The target was the acyl-CoA thioester hydrolase YbgC from Oceanospirillales.

Target sequence: MADRVFNWPVRVYYEDTDAGGIVYYVNYLKFMERARTEYLRSLGFDQQALMHDGILFVVRNTAIEYLKPARLDDALDVTVSLSRRGRAGFDMVQSIWRDGEELCKSRVSIACVSANSLKPVGLPVNIRQAMLLSSQDAPSDA

Starting binder sequence: MVEVREVRPGLYAVRVVMPDPEPERPPGSPDEEATRITRRLQLPSFIERRDGRLVLDLIARSEAEARRAARIAEALARRLAR

In silico complex, binder last:
Amino acid sequence: MADRVFNWPVRVYYEDTDAGGIVYYVNYLKFMERARTEYLRSLGFDQQALMHDGILFVVRNTAIEYLKPARLDDALDVTVSLSRRGRAGFDMVQSIWRDGEELCKSRVSIACVSANSLKPVGLPVNIRQAMLLSSQDAPSDA
Amino acid sequence: MVEVREVRPGLYAVRVVMPDPEPERPPGSPDEEATRITRRLQLPSFIERRDGRLVLDLIARSEAEARRAARIAEALARRLAR
């Protein structure tokens, strides 16, 4: 079965680190959120336009495991994969890599909600379809 | 093999298809060669492995960016094919 993984490159800057030059643990979550944002933008959906259309994506829960530290000037690869596609949300698996070494991994549950009421709403068909194509796409020869 | 496609207005996919150099690599880990291309170009990408091939889609926001990325990716991918 084919796996499709979204990759967002990140350079660790001084502002991301503590006095010892190691990334503060909360900044791993920030890198992962940026990658999720860029995943949606890469499918053609920016979050500001979605909110204008009455849709928000909110994190319902996240579980994160810190394996090894990232350091100042590291070149990181932040990955995003869909693990579950629901009618009103989706789950993602994310990892942060340095040269093939996994530094941090997480699972994130995301809900689609009305921007007005903050109650669950169905994922718009165009977004759901784009996510399916991105995770199941084969090279387009036909 | 490198192809440029406008997926949506103003959104381009630069698709690089190459033989999978690490077919036994654990699922979910990024391929080292695809990562090298992605870092060189500083573009977001989708990476997929299937049927002995590695498919890399680099995402660009203009035709000029996509064409430049395609030239660079083609040169890097030729090195992998040797």

Every structure described here, and every gain, loss or tie, was a computational estimate rather than a measurement.

## Candidate 1: T35S

T35S removed a methyl group from Thr35, which sat on the binder's first helix against target Asp77. The call was that predicted binding stayed about flat. Ser35 hydrogen-bonded to Asp77, apparently an even trade for the packing it gave up. The parent sequence stayed as it was.

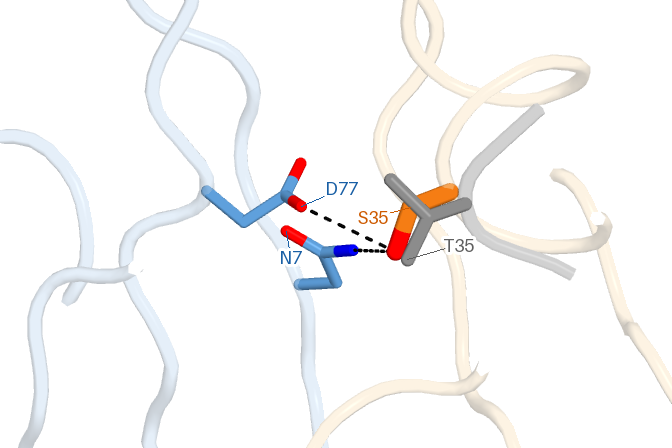
T35S beside target Asn7 and Asp77, with the old side chain in gray, the new one in orange and target residues in blue. The close-ups each come from a single predicted structure, whose polar contacts are dashed; the text goes by what most predictions agree on, which may be fewer bonds.

## Candidate 2: R49Y

R49Y replaced an arginine on the binder's third strand that only grazed target Ala2. It left a binder predicted to be about equally good, and was not kept. Tyr49 merely brushed target Ala2 and Asp3, so the ring probably found little to rest on. Binder Asp57 also lost its salt bridge to target Arg4.

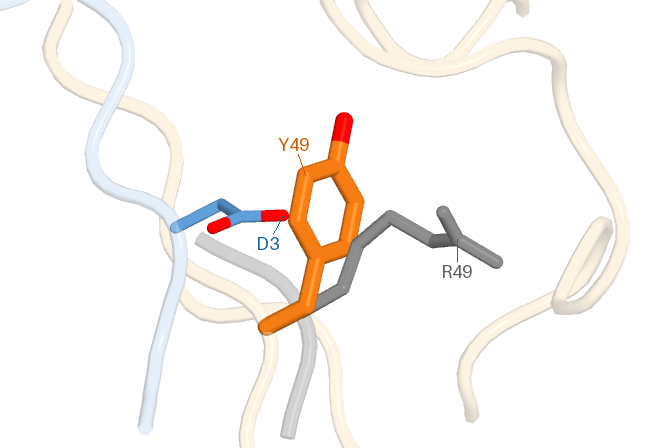
R49Y beside target Asp3.

## Candidate 3: R8Y+R15F

R8Y+R15F put rings on the binder's first two strands. Arg8 had hydrogen-bonded to the backbone of target Leu43. Arg15 had bonded to the target backbone at Ala138 and touched Pro139, close to the like charge of target Arg4. Predicted binding after the pair was weaker. The complex could not be modelled reliably, so contacts offered no explanation, and both changes were dropped.

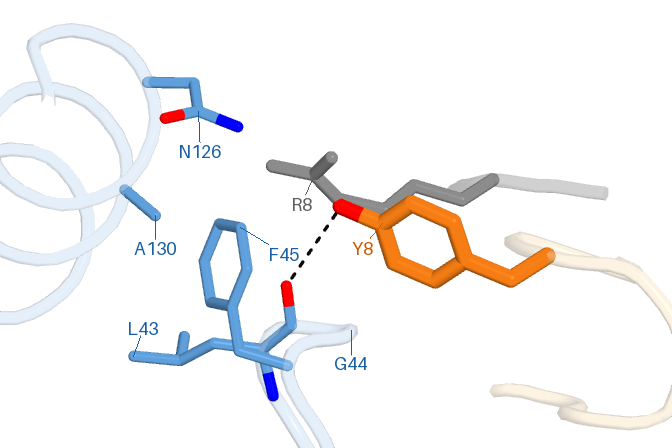
R8Y with target Leu43, Gly44 and Phe45.

## Candidate 4: E48I

E48I removed a negative charge from the binder's third strand, where Glu48 lay against target Ala2 and Arg4. The model said the interface was about as strong as before. Ile48 still touched Arg4, suggesting that this contact did not need a charge. Binder Arg5 gained a salt bridge to target Asp137, while binder Asp57 lost its bridge to target Arg4. The change was not adopted.

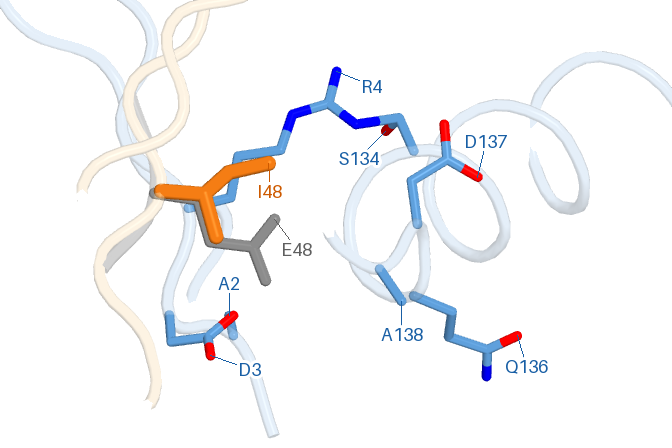
E48I among target residues including Ala2, Arg4 and Asp137.

## Candidate 5: S45A

S45A removed the hydroxyl from binder Ser45, a third-strand residue whose backbone hydrogen-bonded to that of target Asn7. Here the call was that predicted binding went up, and the candidate became the parent sequence.

Ala45 kept the backbone bond. Binder Thr38 left target Pro9 and hydrogen-bonded to Asn7, binder Arg8 settled against target Gly44, and binder Asp57 lost its salt bridge to target Arg4. The smaller side chain may have let the helix reach Asn7 more easily.

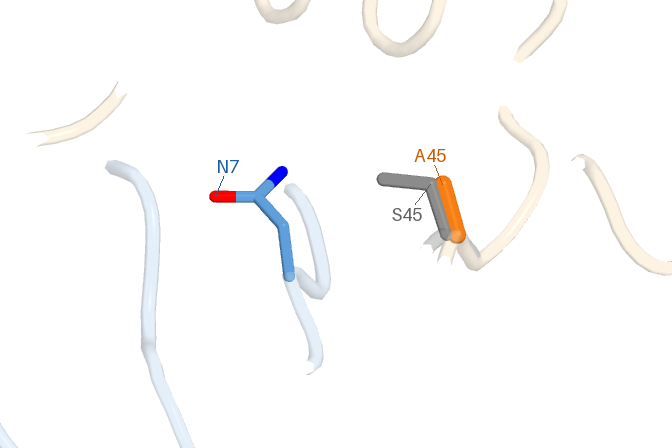
S45A beside target Asn7.

## Candidate 6: T38H+R61W

T38H+R61W altered the binder's first helix and a loop. Thr38 had hydrogen-bonded to target Asn7, while Arg61 had leaned on target Arg41 and bonded to its backbone despite their like charges. The pair left a binder predicted to be far weaker, and was discarded. No dependable pose emerged. Both rings may have been too bulky to replace those hydrogen bonds, but neither change was tested alone.

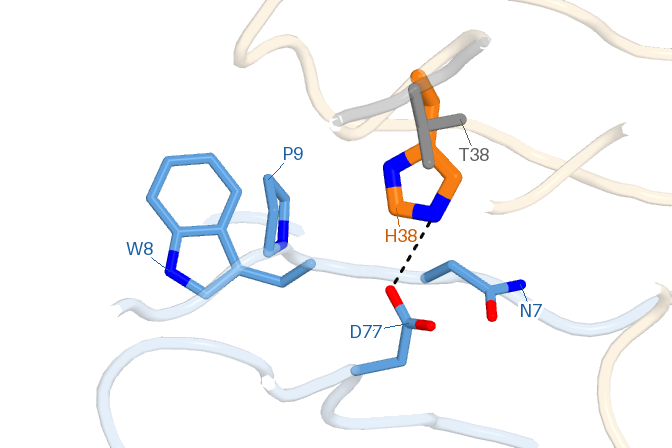
T38H with target Asn7, Trp8, Pro9 and Asp77.

## Candidate 7: R8K+S29M

R8K+S29M changed binder Arg8, which rested on target Gly44, and the binder's loop residue Ser29, which rested on target Trp97. Binding after these changes was predicted to be stronger, and both were carried forward.

Lys8 only skimmed Gly44, Met29 kept the Trp97 contact, and binder Pro30 gained one with target Thr79. Methionine's flexible, nonpolar side chain plausibly suited the tryptophan ring, though the gain could not be assigned to either change.

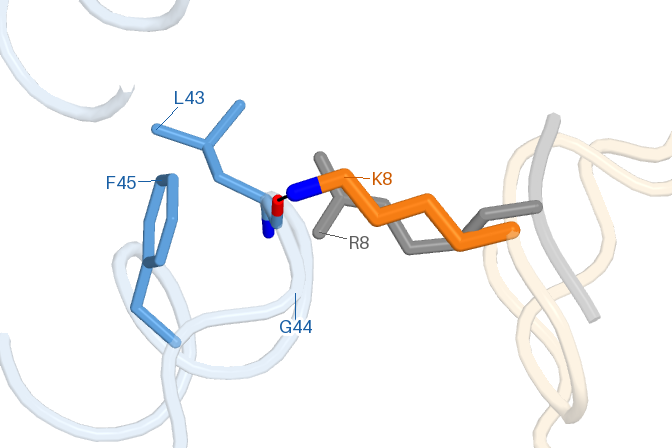
R8K with target Leu43, Gly44 and Phe45.

## Candidate 8: L11K

L11K placed a charge on the binder's second strand, where Leu11 lightly touched the end of a target helix, from Arg41 to Gly44. The model said this greatly weakened the interface, so leucine stayed.

Lys11 hydrogen-bonded to the backbone of target Arg41, and binder Arg61 lost its own bond there. The new bond probably did not repay the cost of putting a charge into a partly nonpolar site near an arginine.

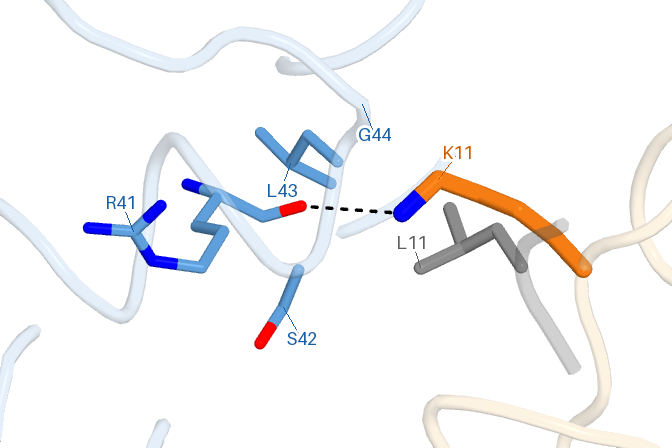
L11K with target Arg41, Ser42, Leu43 and Gly44.

## Candidate 9: G28A+I47E

G28A+I47E changed a binder loop glycine that grazed target Val5, Thr79 and Trp97, along with third-strand Ile47, which paired with the backbone of target Val5 and lay against Asn7. The call was for predicted binding to go down, and neither change was kept.

Ala28 made the same faint contacts. Glu47 kept the backbone pairing but lost the Asn7 contact, and binder Thr38 lost its hydrogen bond to that residue. Looser packing around Asn7 was a plausible cause, although alanine could also have strained the loop.

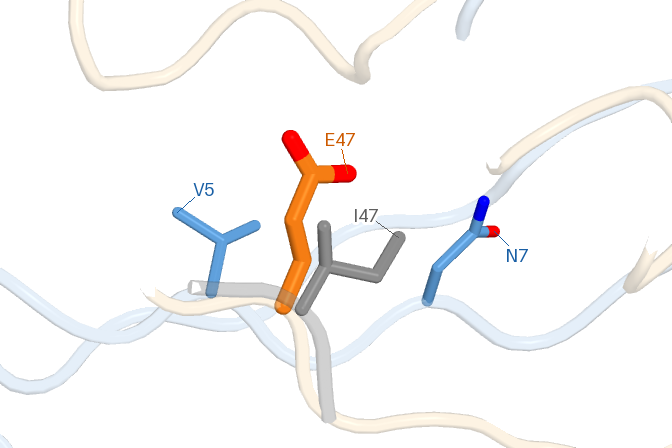
I47E with target Val5 and Asn7.

## Candidate 10: E32V

E32V replaced a glutamate on the binder's first helix that had no lasting target contact. It left the binder about equally good in the prediction. Val32 made no lasting contact either, which likely explained the tie, and the parent sequence was retained.

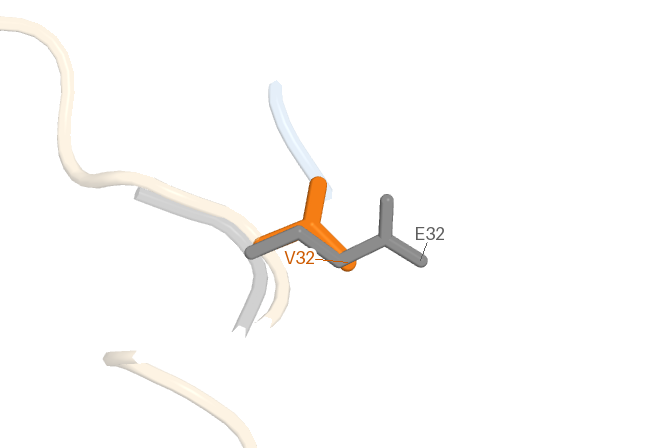
E32V, with no target residue near enough to draw.

## Candidate 11: T35F+T38S

T35F+T38S changed two threonines on the binder's first helix: Thr35 against target Asp77, and Thr38 bonded to target Asn7. Computed binding after the pair was stronger, and this became the parent sequence.

Phe35 spread across target Asn7, Asp77, Thr79 and Trp97, while Ser38 kept the hydrogen bond. Binder Glu32 reached target Gly100, and binder Arg39 gained packing against target Asp77 but lost a bond to the Ala75 backbone. Binder Pro30 and Ile47 drew away from target Thr79 and Asn7, respectively. The ring probably covered the target's strands better than threonine had, perhaps with serine making room, but their contributions were not separated.

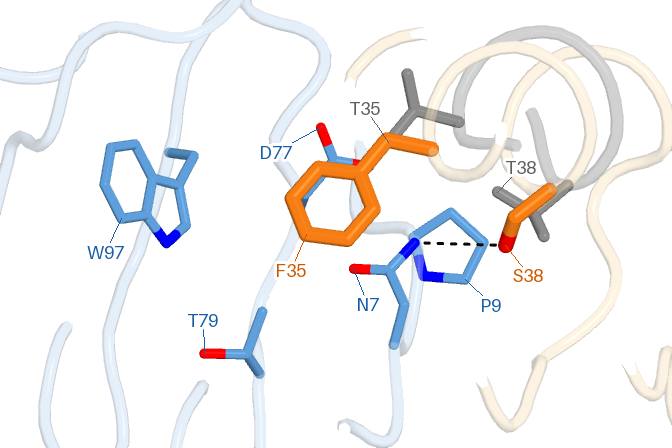
T35F+T38S with target Asn7, Pro9, Asp77, Thr79 and Trp97.

## Candidate 12: L11H+P44L

L11H+P44L changed binder Leu11, in light contact with target Arg41 to Gly44, and the binder's loop residue Pro44, seated on target Phe6 and Trp8. According to the model, the interface became much weaker, and the pair was rejected.

His11 had no stable contact, while Leu44 kept both aromatic partners and reached target Glu38. Binder Lys8 lost a bond to the backbone of target Gly44, binder Ile59 left target Ser42, and binder Pro30 replaced Glu32 against target Gly100. Either change might have shifted how the binder sat.

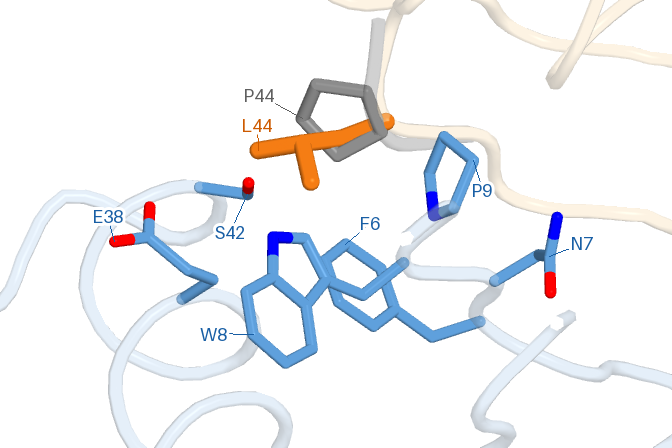
P44L with target residues including Phe6, Trp8 and Glu38.

## Candidate 13: S38Y

S38Y put a large ring where binder Ser38 hydrogen-bonded to target Asn7. The call was a steep fall in predicted binding, so serine stayed.

Tyr38 pressed against target Asn7, Pro9 and Asp77 and hydrogen-bonded to Asp77. However, binder Phe35 lost target Asn7 and Thr79, and binder Glu32 lost target Gly100. Tyrosine appeared to win its contacts by crowding its neighbours on the helix.

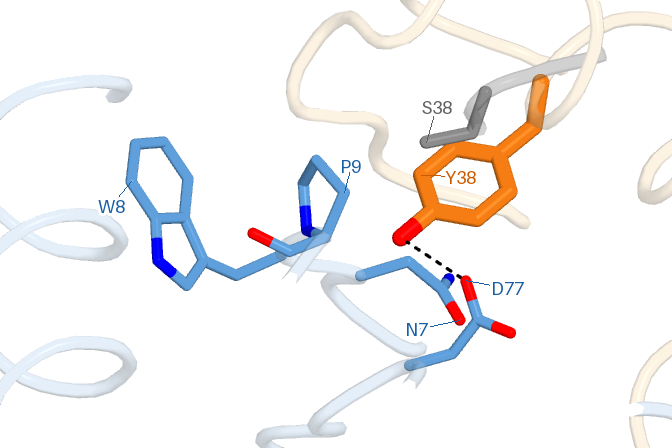
S38Y with target Asn7, Trp8, Pro9 and Asp77.

## Candidate 14: L11Q+M29Y

L11Q+M29Y changed binder Leu11, which brushed target Arg41 to Gly44, and binder Met29, which no longer had a steady contact in this parent sequence. It left a binder expected to be weaker, and was set aside.

Gln11 hydrogen-bonded to the backbone of target Ser42, and Tyr29 just reached target Gly100. The result fitted a preference for a nonpolar residue at position 11, although tyrosine may have contributed.

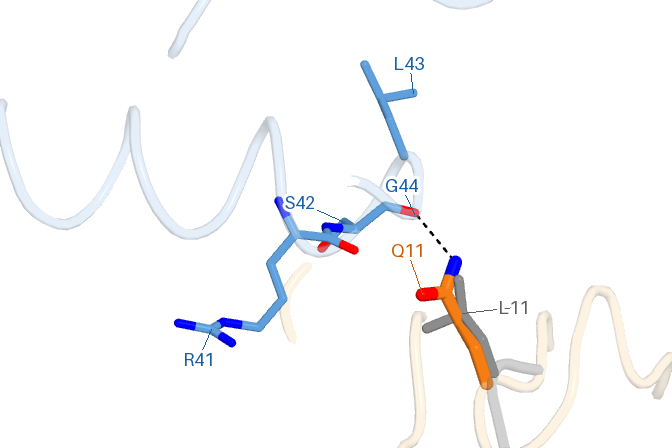
L11Q with target Arg41, Ser42, Leu43 and Gly44.

## Candidate 15: L43P+F46R

L43P+F46R changed the binder's loop residue Leu43, which grazed target Pro9, and its third-strand Phe46, which nestled among the target's Arg4, Phe6, Tyr39, Ser42 and Leu43. Predicted binding after the pair was far weaker, and neither change was kept. The binder could not be placed with confidence. Arginine may have been unwelcome in that largely nonpolar pocket, and proline may have distorted the loop.

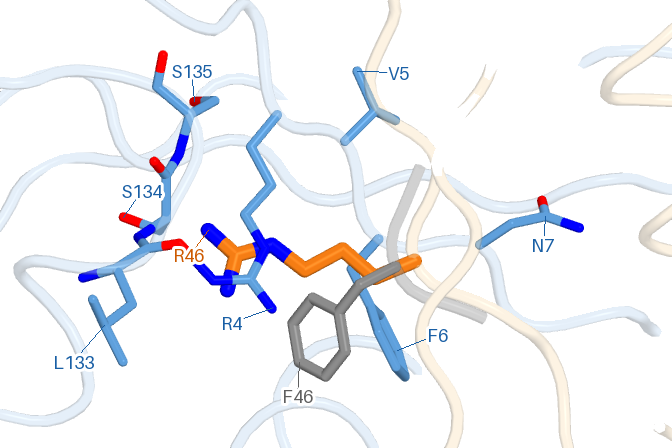
F46R laid onto the parent sequence's pose, with target residues including Arg4, Val5 and Phe6.

## Candidate 16: F46E

F46E put an acid in place of binder Phe46, in the pocket around target Phe6, Tyr39 and Leu43. The model said this weakened the interface severely, and phenylalanine was retained.

Glu46 made only glancing contact with target Val5, Phe6 and Tyr39. Binder Arg49 gained a backbone bond and a salt bridge with target Asp3, and binder Ile47 gained packing against target Val5. These apparently could not make up for losing the ring from its pocket.

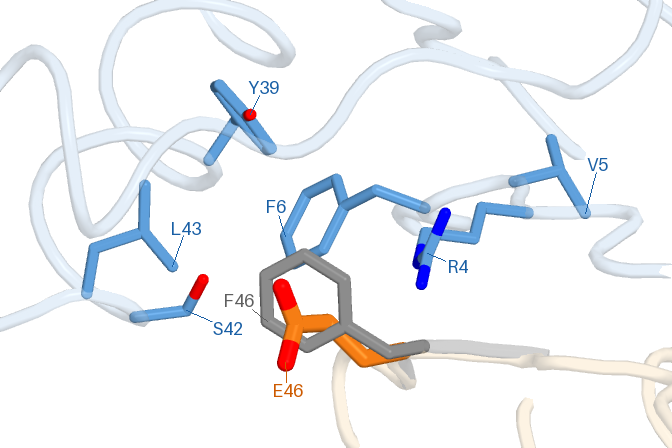
F46E with target Arg4, Val5, Phe6, Tyr39, Ser42 and Leu43.

## Candidate 17: P44L

P44L alone replaced the binder proline that lay on target Phe6 and Trp8. The call was that predicted binding dropped sharply, and the change was discarded. No trustworthy pose showed why. Both candidates containing P44L fared badly, suggesting that proline's compact, rigid ring shaped the loop leading into the third strand.

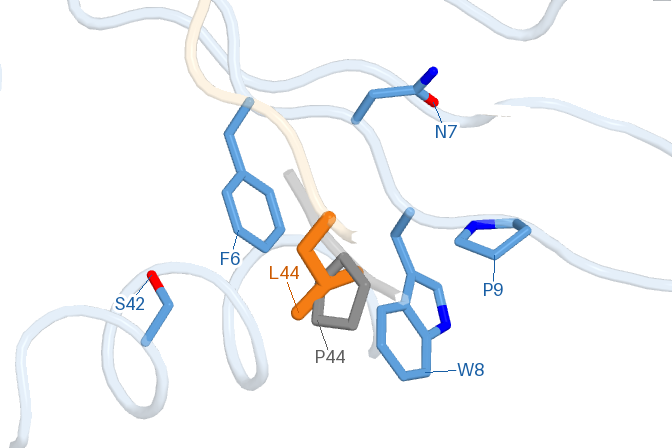
P44L with target Phe6, Asn7, Trp8, Pro9 and Ser42.

## The resulting design

Candidate 11 was the best overall, carrying R8K+S29M+T35F+T38S+S45A. It was predicted to bind far better than the starting design, and its interface was modelled with confidence.

Final binder sequence: MVEVREVKPGLYAVRVVMPDPEPERPPGMPDEEAFRISRRLQLPAFIERRDGRLVLDLIARSEAEARRAARIAEALARRLAR

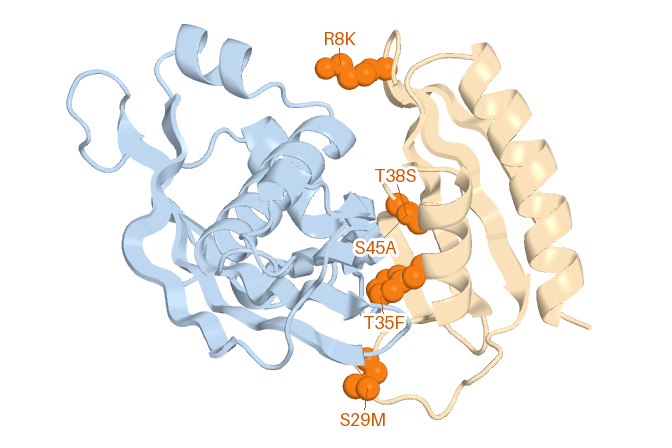
The whole final complex, with the target in pale blue, the binder in pale orange and side chains that differ from the start as orange spheres.

## What the target wanted

The predictions favored a binder strand paired with the backbone of target Val5 and Asn7, with a small alanine at position 45 and a nonpolar isoleucine at 47. Between them, an aromatic Phe46 filled the pocket around target Phe6, Tyr39 and Leu43, and just before the strand, binder Pro44 covered target Phe6 and Trp8.

On the binder's helix, they favored a ring at position 35, reaching target Thr79 and Trp97, together with a small hydroxyl side chain at 38 bonded to target Asn7. Binder Arg39 formed salt bridges with target Asp77 and Asp99 but was never varied. Leucine was preferred at binder position 11 despite its faint contacts, and Lys8 and Met29 were supported only as a pair. The changes tried at binder positions 32, 48 and 49 made little difference.

The predictions argued against a charge at binder position 46, leucine at 44, bulk at 38 and polar residues at 11, and less certainly against glutamate at 47. New hydrogen bonds or salt bridges did not rescue candidates that gave up the packing of Phe35 or Phe46.